# Nanobody variants against a Bacillales stress responsive protein

The nanobody covered a largely helical surface of a stress responsive protein from Bacillales, together with an adjoining strand. All structures and binding effects described here were computed, and none was measured.

Target sequence: MNTSNIKHMVVFKLHGGKNNANAEQFLKISEEELTTIPGVEQFEVLRQVSAKADYDYGFSMVFANQAAYEAYNNHPVHTQYVAERWMKEVSSFQEIDFQIFE

Starting nanobody: QLQLVETGGGLVKPGGSLRLSCVVSGFKITNSVVAWVRQAPGKELEWVSSILPSEDITYYEDSVKGRFTISTDNAKNTLYLQMSSLKPEDTAVYYCARYSGDTSEPAEDHWGQGTQVTVSS

Modelled complex:
Amino acid sequence: MNTSNIKHMVVFKLHGGKNNANAEQFLKISEEELTTIPGVEQFEVLRQVSAKADYDYGFSMVFANQAAYEAYNNHPVHTQYVAERWMKEVSSFQEIDFQIFE
Amino acid sequence: QLQLVETGGGLVKPGGSLRLSCVVSGFKITNSVVAWVRQAPGKELEWVSSILPSEDITYYEDSVKGRFTISTDNAKNTLYLQMSSLKPEDTAVYYCARYSGDTSEPAEDHWGQGTQVTVSS
Repeated sequence: MNTSNIKHMVVFKLHGGKNNANAEQFLKISEEELTTIPGVEQFEVLRQVSAKADYDYGFSMVFANQAAYEAYNNHPVHTQYVAERWMKEVSSFQEIDFQIFE
Repeated sequence: QLQLVETGGGLVKPGGSLRLSCVVSGFKITNSVVAWVRQAPGKELEWVSSILPSEDITYYEDSVKGRFTISTDNAKNTLYLQMSSLKPEDTAVYYCARYSGDTSEPAEDHWGQGTQVTVSS
């Protein structure tokens, strides 16, 4: 990664927490849909392993720069995914974005 | 400061109608995905409906399709939920919520304080 790359992370819970029967499907569909968006690199579906954190799952991805990240956020696939799937399934979340510190 | 303020709740008989409003300040709803969610006593939050105001595209939870209509007035920065054919199962606190794509805004989910809807004979 160079200093303009953005590591975009989201940590979240689904309704019903770890007992959500649809969790695997939600995670799979999310990866399938979001990785079709231009500029999404290094997409990872993550499981929480810390006893100190209150979120069960995460997504991680990399964008080349701020412009690529903005294009992702405004892309029709992303906004429809949020409106159709994210808002329905996710009970709480936090977005965490980093760049290499220099 | 971002604020979402829900109004329009109340007590209504089964089969009745209510119109909920959510006035938003601190951001433009056309830059967001906005939604109604609800919480019945002792239950988790349940998503009700979402709208993409910039595209005027709507989504509904199966149990409310054909009975509820989500809409916006973008000039007033206001989200609406028109509810009809109300059932006792619709009794809940209704919240408006937003998901912003703008990276200059806080990266957390945002909720209003809610408005109580009670459907009872």

Numbering runs sequentially along each chain and follows no antibody scheme. Initially, the binder's CDR1, CDR2 and framework Trp47 lay along target residues Thr79 to Lys88, while CDR3 reached from the helix bearing Asn73 to the strand bearing Phe93 and Glu95. Each trial mutated the template, meaning the best design so far, and was compared with it.

## CDR2 and CDR3 along the helices

Trial 1, Y59K+G101H, was predicted to diminish binding greatly. Binder Tyr59 had rested against target Ala83 and Glu84, and the Gly101 backbone had hydrogen-bonded to target Asn73. The variant could not be placed reliably, and the two mutations' effects were not separated.

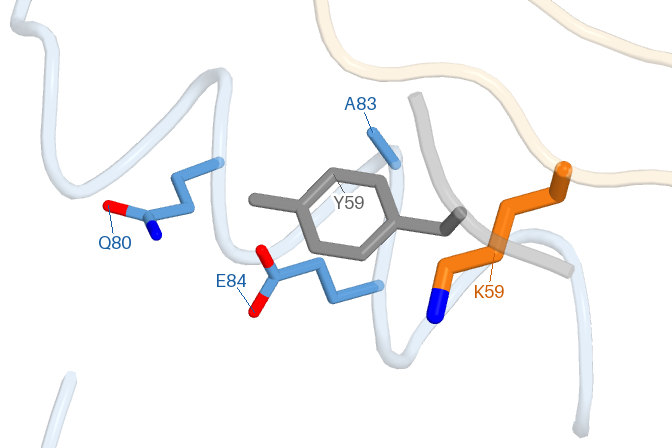
Y59K is shown with the old side chain gray, the new one orange, and target Gln80, Ala83 and Glu84 blue. Each close-up shows one of several predicted models, with close polar atoms joined by dashes; the discussion ignores those that don't recur across predictions.

In trial 2, L52I+A107G sharply diminished predicted binding. Binder Leu52 had touched target Thr79 and Gln80, while Ala107 had met target Glu95 through packing and a backbone hydrogen bond. No dependable pose remained to show which change mattered.

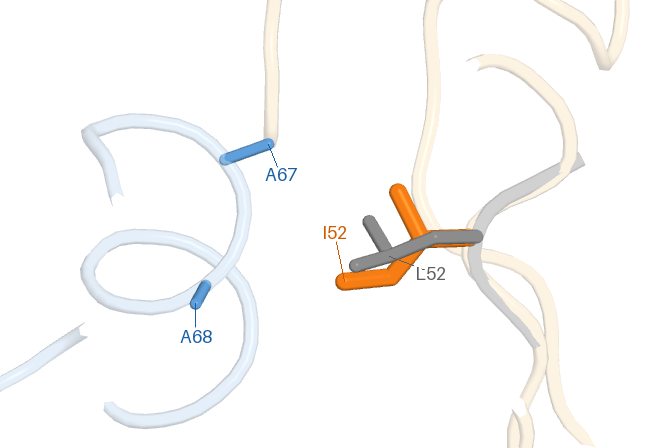
L52I is shown near target Ala67 and Ala68, with the old binder laid onto the new pose.

Y99V, in trial 3, was predicted to diminish binding. The tyrosine had contacted target His78, Val82, Trp86 and Phe93 and hydrogen-bonded to Glu95. With valine the pose became uncertain, suggesting that this template depended on the larger residue's reach.

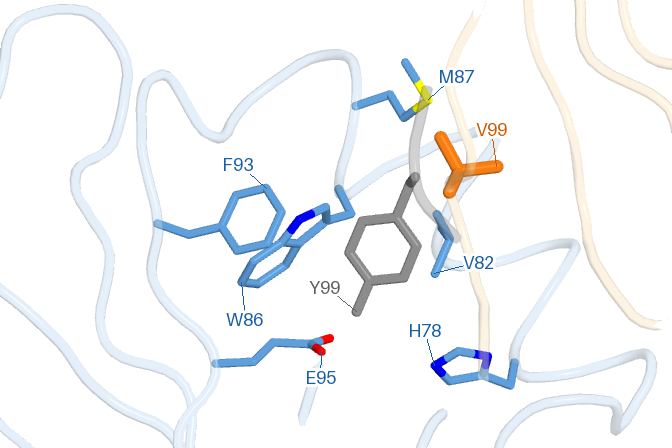
Y99V is shown with target His78, Val82, Trp86, Phe93 and Glu95.

Trial 4, L52V+R98Y, was predicted to boost binding and became the template. The shorter Val52 kept target Thr79 but let go of Gln80. Tyr98 only grazed target Met87, where arginine had made no lasting contact. Hydrogen bonds from binder Leu45 to target His15 and binder Thr103 to target Glu70 disappeared, so the contacts did not explain the gain.

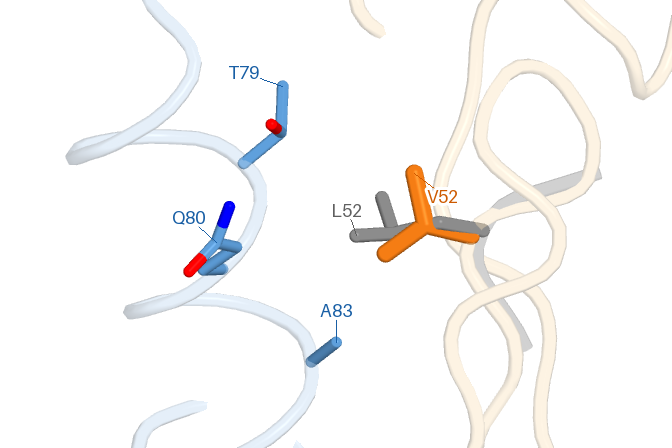
L52V is shown beside target Thr79, Gln80 and Ala83.

In trial 5, Y99H+A107F diminished modelled binding. His99 retained only target Val82, giving up the tyrosine's aromatic neighbours and its bond to Glu95. Phe107 added target Phe93 to alanine's Glu95 contact. The losses at position 99 plausibly mattered, although bulk at 107 may also have contributed.

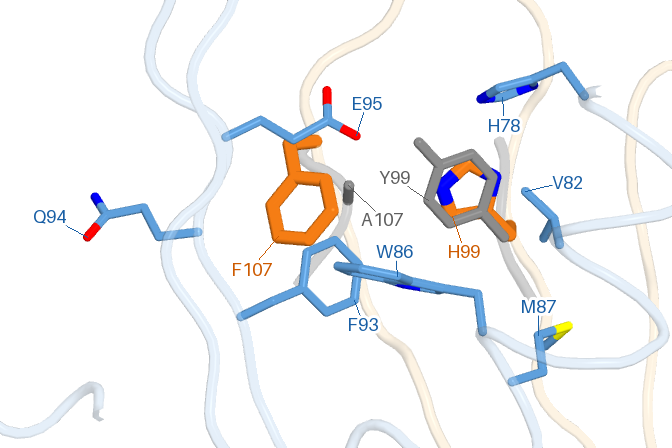
Y99H+A107F is shown with target Val82, Trp86, Phe93 and Glu95.

Y59D, in trial 6, was predicted to diminish binding severely. The ring that had covered target Ala83 and Glu84 was gone, and no reliable pose emerged. Aspartate offers little packing surface and may also have been repelled by Glu84.

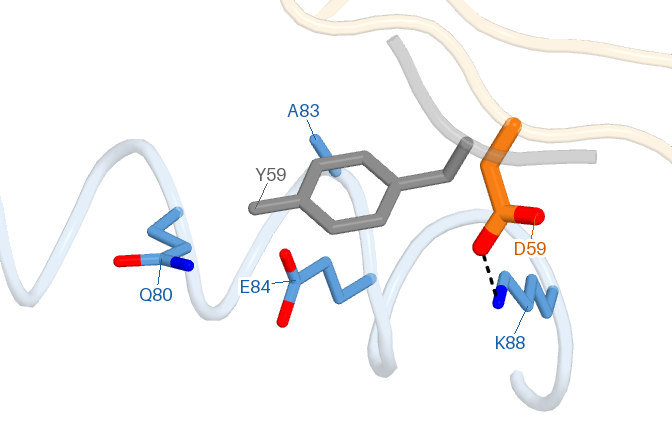
Y59D is shown near target Ala83, Glu84 and Lys88.

Trial 7, S50A+Y98R, greatly diminished computed binding. Binder Ser50 had hydrogen-bonded to the backbone of target Ala83, which alanine's side chain cannot do, while Tyr98 had barely reached target Met87. The pose became uncertain, and either the missing hydroxyl or the restored arginine could have been responsible.

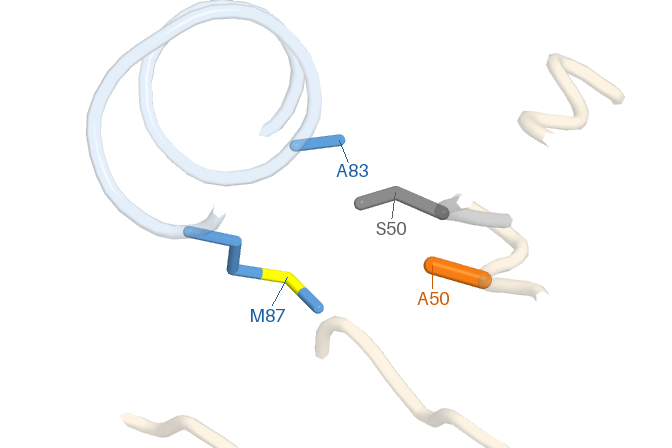
S50A is shown with target Ala83 and Met87.

## CDR3 across the helices and strand

In trial 8, T103I left predicted binding about the same. Threonine had lain against target Tyr69 and Asn73, whereas isoleucine touched Gln66, Tyr69 and Asp97. The site apparently accepted either branched residue, but new contacts elsewhere brought no net benefit, and Thr103 stayed.

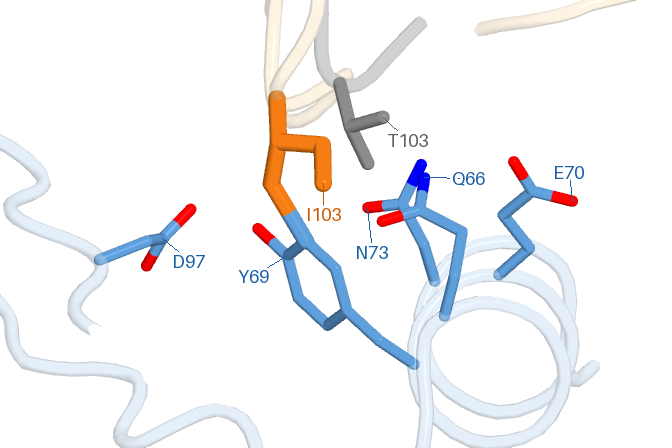
T103I is shown among target Gln66, Tyr69, Asn73 and Asp97.

D109F, in trial 9, was predicted to boost binding and was carried forward. Aspartate had no stable contact in this template, but phenylalanine settled against target Trp86, Met87, Val90 and Phe93. Binder Val33 and Ala35 also gained contact with target Met87. Covering this hydrophobic patch with a ring in place of a charge probably explained the gain.

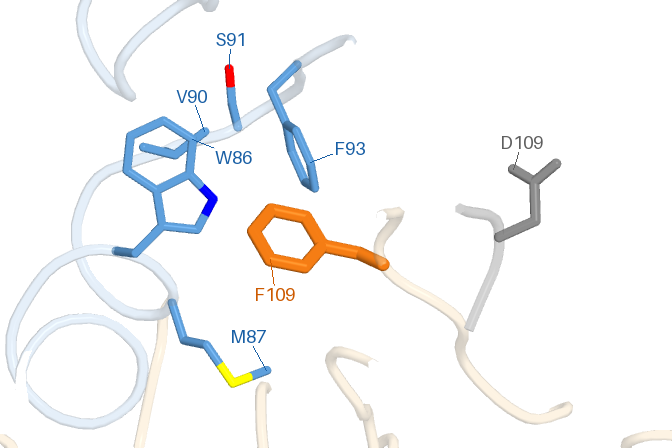
D109F is shown with target Trp86, Met87, Val90 and Phe93, with the old binder laid onto the new pose.

Trial 10, V52M+F109Y, made little difference to expected binding. Met52 extended beyond target Thr79 to Gln80 and Ala83. Tyr109 kept most of the ring's packing and hydrogen-bonded to the backbones of target Trp86 and Val90, while binder Tyr99 lost its bond to target Glu95. Gains and losses may have balanced, and neither mutation was kept.

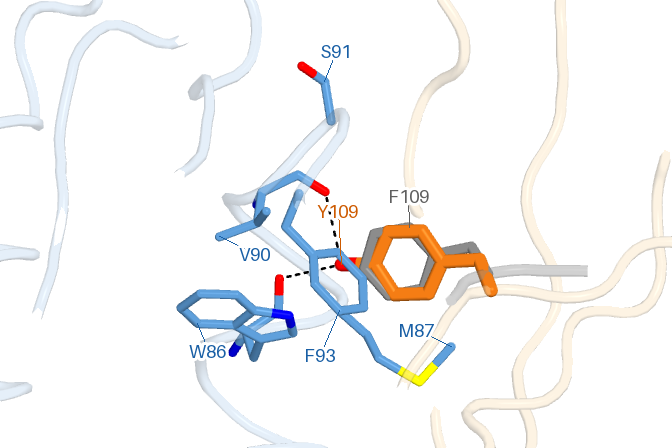
F109Y is shown against target Trp86, Met87, Val90 and Phe93.

In trial 11, D102Q+E108F was predicted to diminish binding. Before and after, position 102 merely brushed target Asn73, and position 108 target Phe93. Binder Tyr99 lost contact with target Met87, but the contacts otherwise offered little explanation.

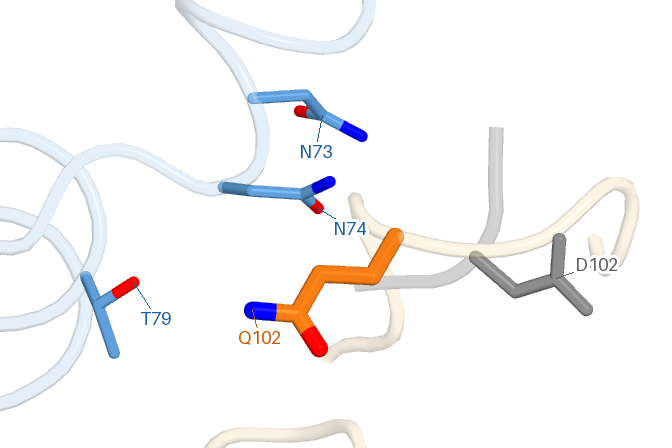
D102Q is shown near target Asn73, Asn74 and Thr79.

Y99I+G101L, in trial 12, boosted predicted binding and became the template. Ile99 kept target Met87 and Phe93 but lost Val82, Trp86 and the Glu95 bond. Leu101 preserved the backbone bond to target Asn73 and added packing against Thr79, while binder Glu55 gained hydrogen bonds to target Thr79 and Gln80. A better hold on the helix may have outweighed the losses, though neither mutation was tested alone.

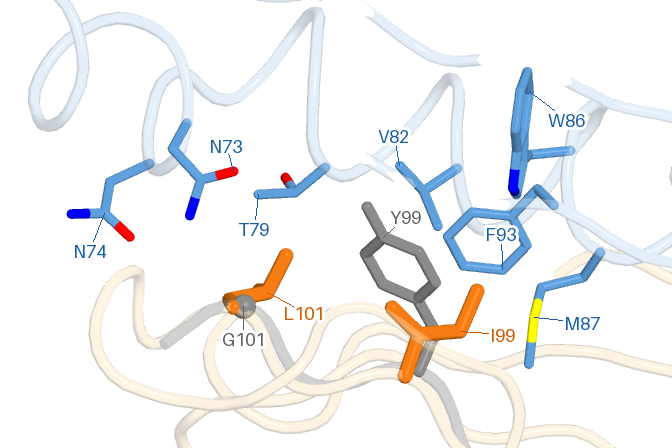
Y99I+G101L is shown with target Asn73, Thr79, Met87 and Phe93.

Trial 13, V34M+A107G, was predicted to boost binding, and both mutations were kept. Position 34 scarcely touched target Met87 in either form. Gly107 exchanged alanine's packing against target Glu95 for a bond between their backbones, and binder Thr103 gained a hydrogen bond to target Gln66. Glycine may have eased the loop's approach to the strand. Since it also featured in trial 2, any benefit appeared to depend on the other residues present.

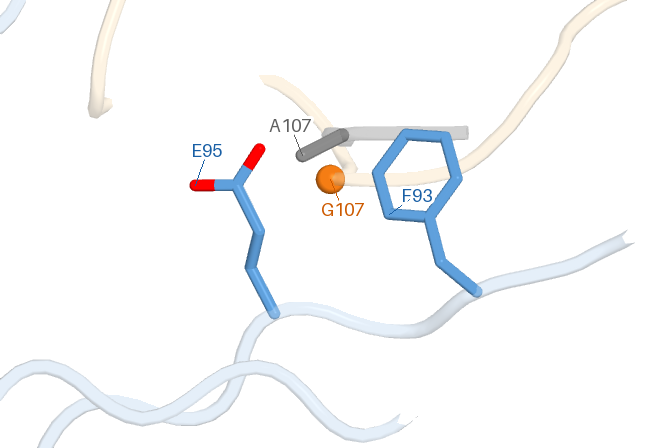
A107G is shown beside target Phe93 and Glu95.

## The hydrophobic centre and its rim

In trial 14, D56N+I99Y left modelled binding essentially unchanged and was not adopted. Position 56 made no persistent contact either way. Tyr99 reached target His78, Val82 and Trp86 and bonded to Glu95 again, but binder Glu55 and Thr103 lost packing against target Pro76 and Asn73, respectively, perhaps offsetting this.

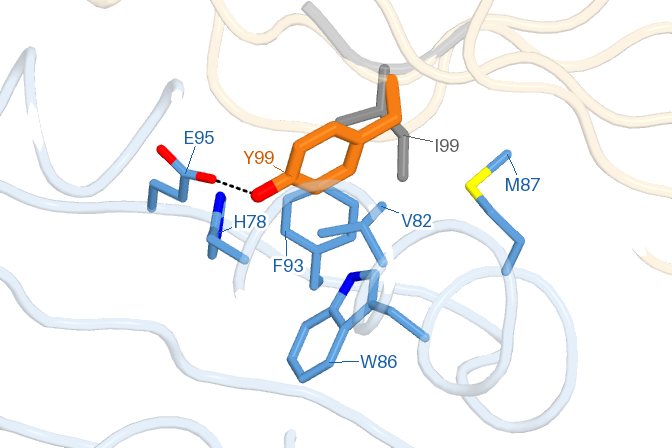
I99Y is shown among target His78, Val82, Trp86, Phe93 and Glu95.

V33N+T103V, in trial 15, was predicted to diminish binding greatly. Binder Val33 had nestled against target Val82, Ala83 and Met87, and Thr103 had hydrogen-bonded to target Gln66. The variant had no trustworthy pose. A polar amide on that nonpolar patch was the likelier cause, since position 103 had earlier tolerated isoleucine.

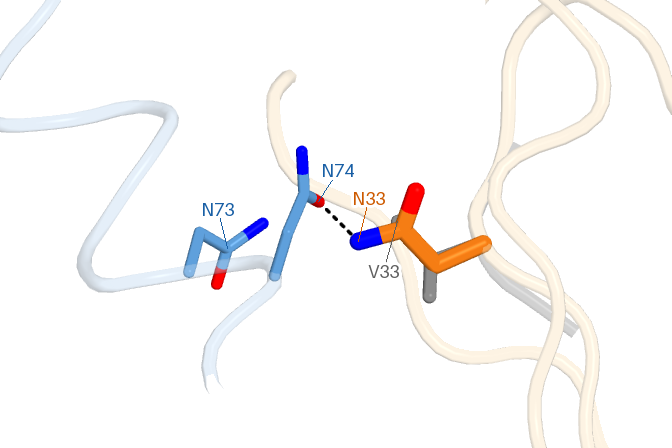
V33N is shown near target Asn73 and Asn74, with the old binder laid onto the new pose.

Trial 16, I99V+D102N, held predicted binding roughly level, leaving the template in place. Val99 touched target Met87 and Phe93 as isoleucine had, and position 102 still only skimmed target Asn73. The contrast with trial 3 suggested that intervening mutations, perhaps D109F and G101L, had made a large residue at 99 dispensable.

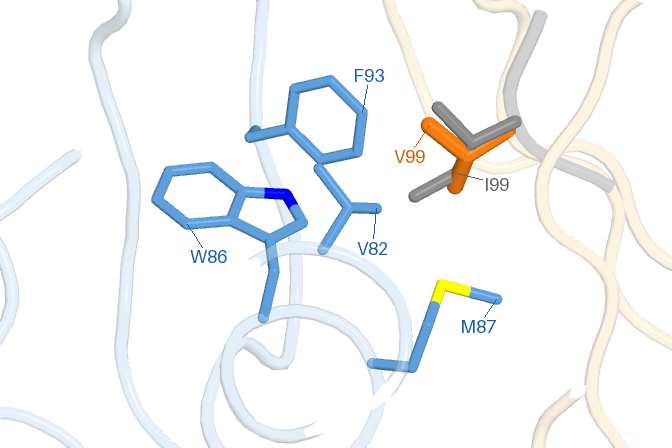
I99V is shown with target Val82, Trp86, Met87 and Phe93.

In trial 17, G107R diminished computed binding. Arginine formed a salt bridge with target Glu95, hydrogen-bonded to Asn73 and touched Phe93. However, the backbone bond to Glu95 was lost, as was the bond from binder Thr103 to target Gln66. A close backbone fit appeared to matter more than the added side-chain contacts.

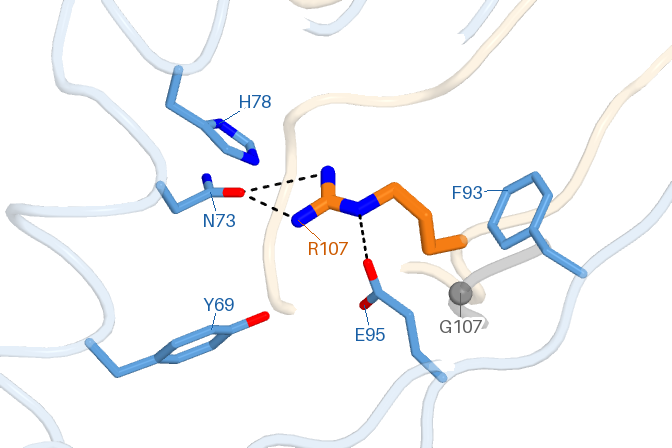
G107R is shown with target Asn73, Phe93 and Glu95.

Y59F, in trial 18, had no appreciable predicted effect on binding and was not retained. Phenylalanine preserved the packing against target Ala83 and Glu84 and also touched Gln80. Together with Y59D, this suggested that the ring mattered and its hydroxyl was optional.

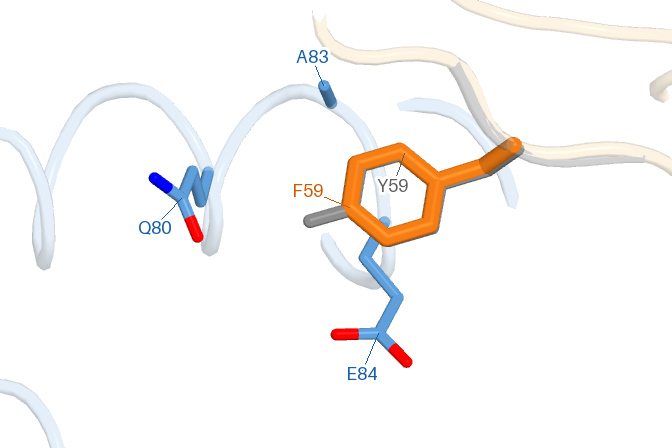
Y59F is shown beside target Gln80, Ala83 and Glu84.

## The whole interface

The best design came from trial 13 and carried V34M+L52V+R98Y+Y99I+G101L+A107G+D109F. Together these mutations were predicted to boost binding greatly over the start, with a confidently modelled interface.

Final nanobody: QLQLVETGGGLVKPGGSLRLSCVVSGFKITNSVMAWVRQAPGKELEWVSSIVPSEDITYYEDSVKGRFTISTDNAKNTLYLQMSSLKPEDTAVYYCAYISLDTSEPGEFHWGQGTQVTVSS

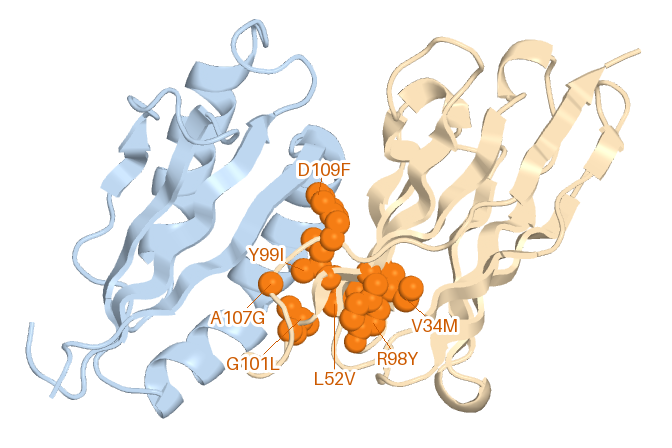
The final complex is shown with the target pale blue, the binder pale orange, and side chains that differ from the start as orange spheres.

The predictions favored hydrophobic cover around target Met87 and Phe93, provided by an aromatic ring at binder position 109, valine at 33, and isoleucine, valine or tyrosine at 99 once the surrounding contacts were in place. Along the helices, they favored an aromatic ring at binder position 59. The best design also used Val52 and Leu101 against target Thr79, and hydrogen bonds from binder Ser50 and Glu55, although none of these contributions was isolated. At the strand, it used glycine at 107 to pair with the backbone of target Glu95.

The predictions disfavored aspartate at binder positions 59 and 109 and arginine at 107. With less certainty, because the mutations came in pairs, they also argued against lysine at 59, a polar residue at 33, histidine at 99, phenylalanine at 107 and loss of the hydroxyl at 50.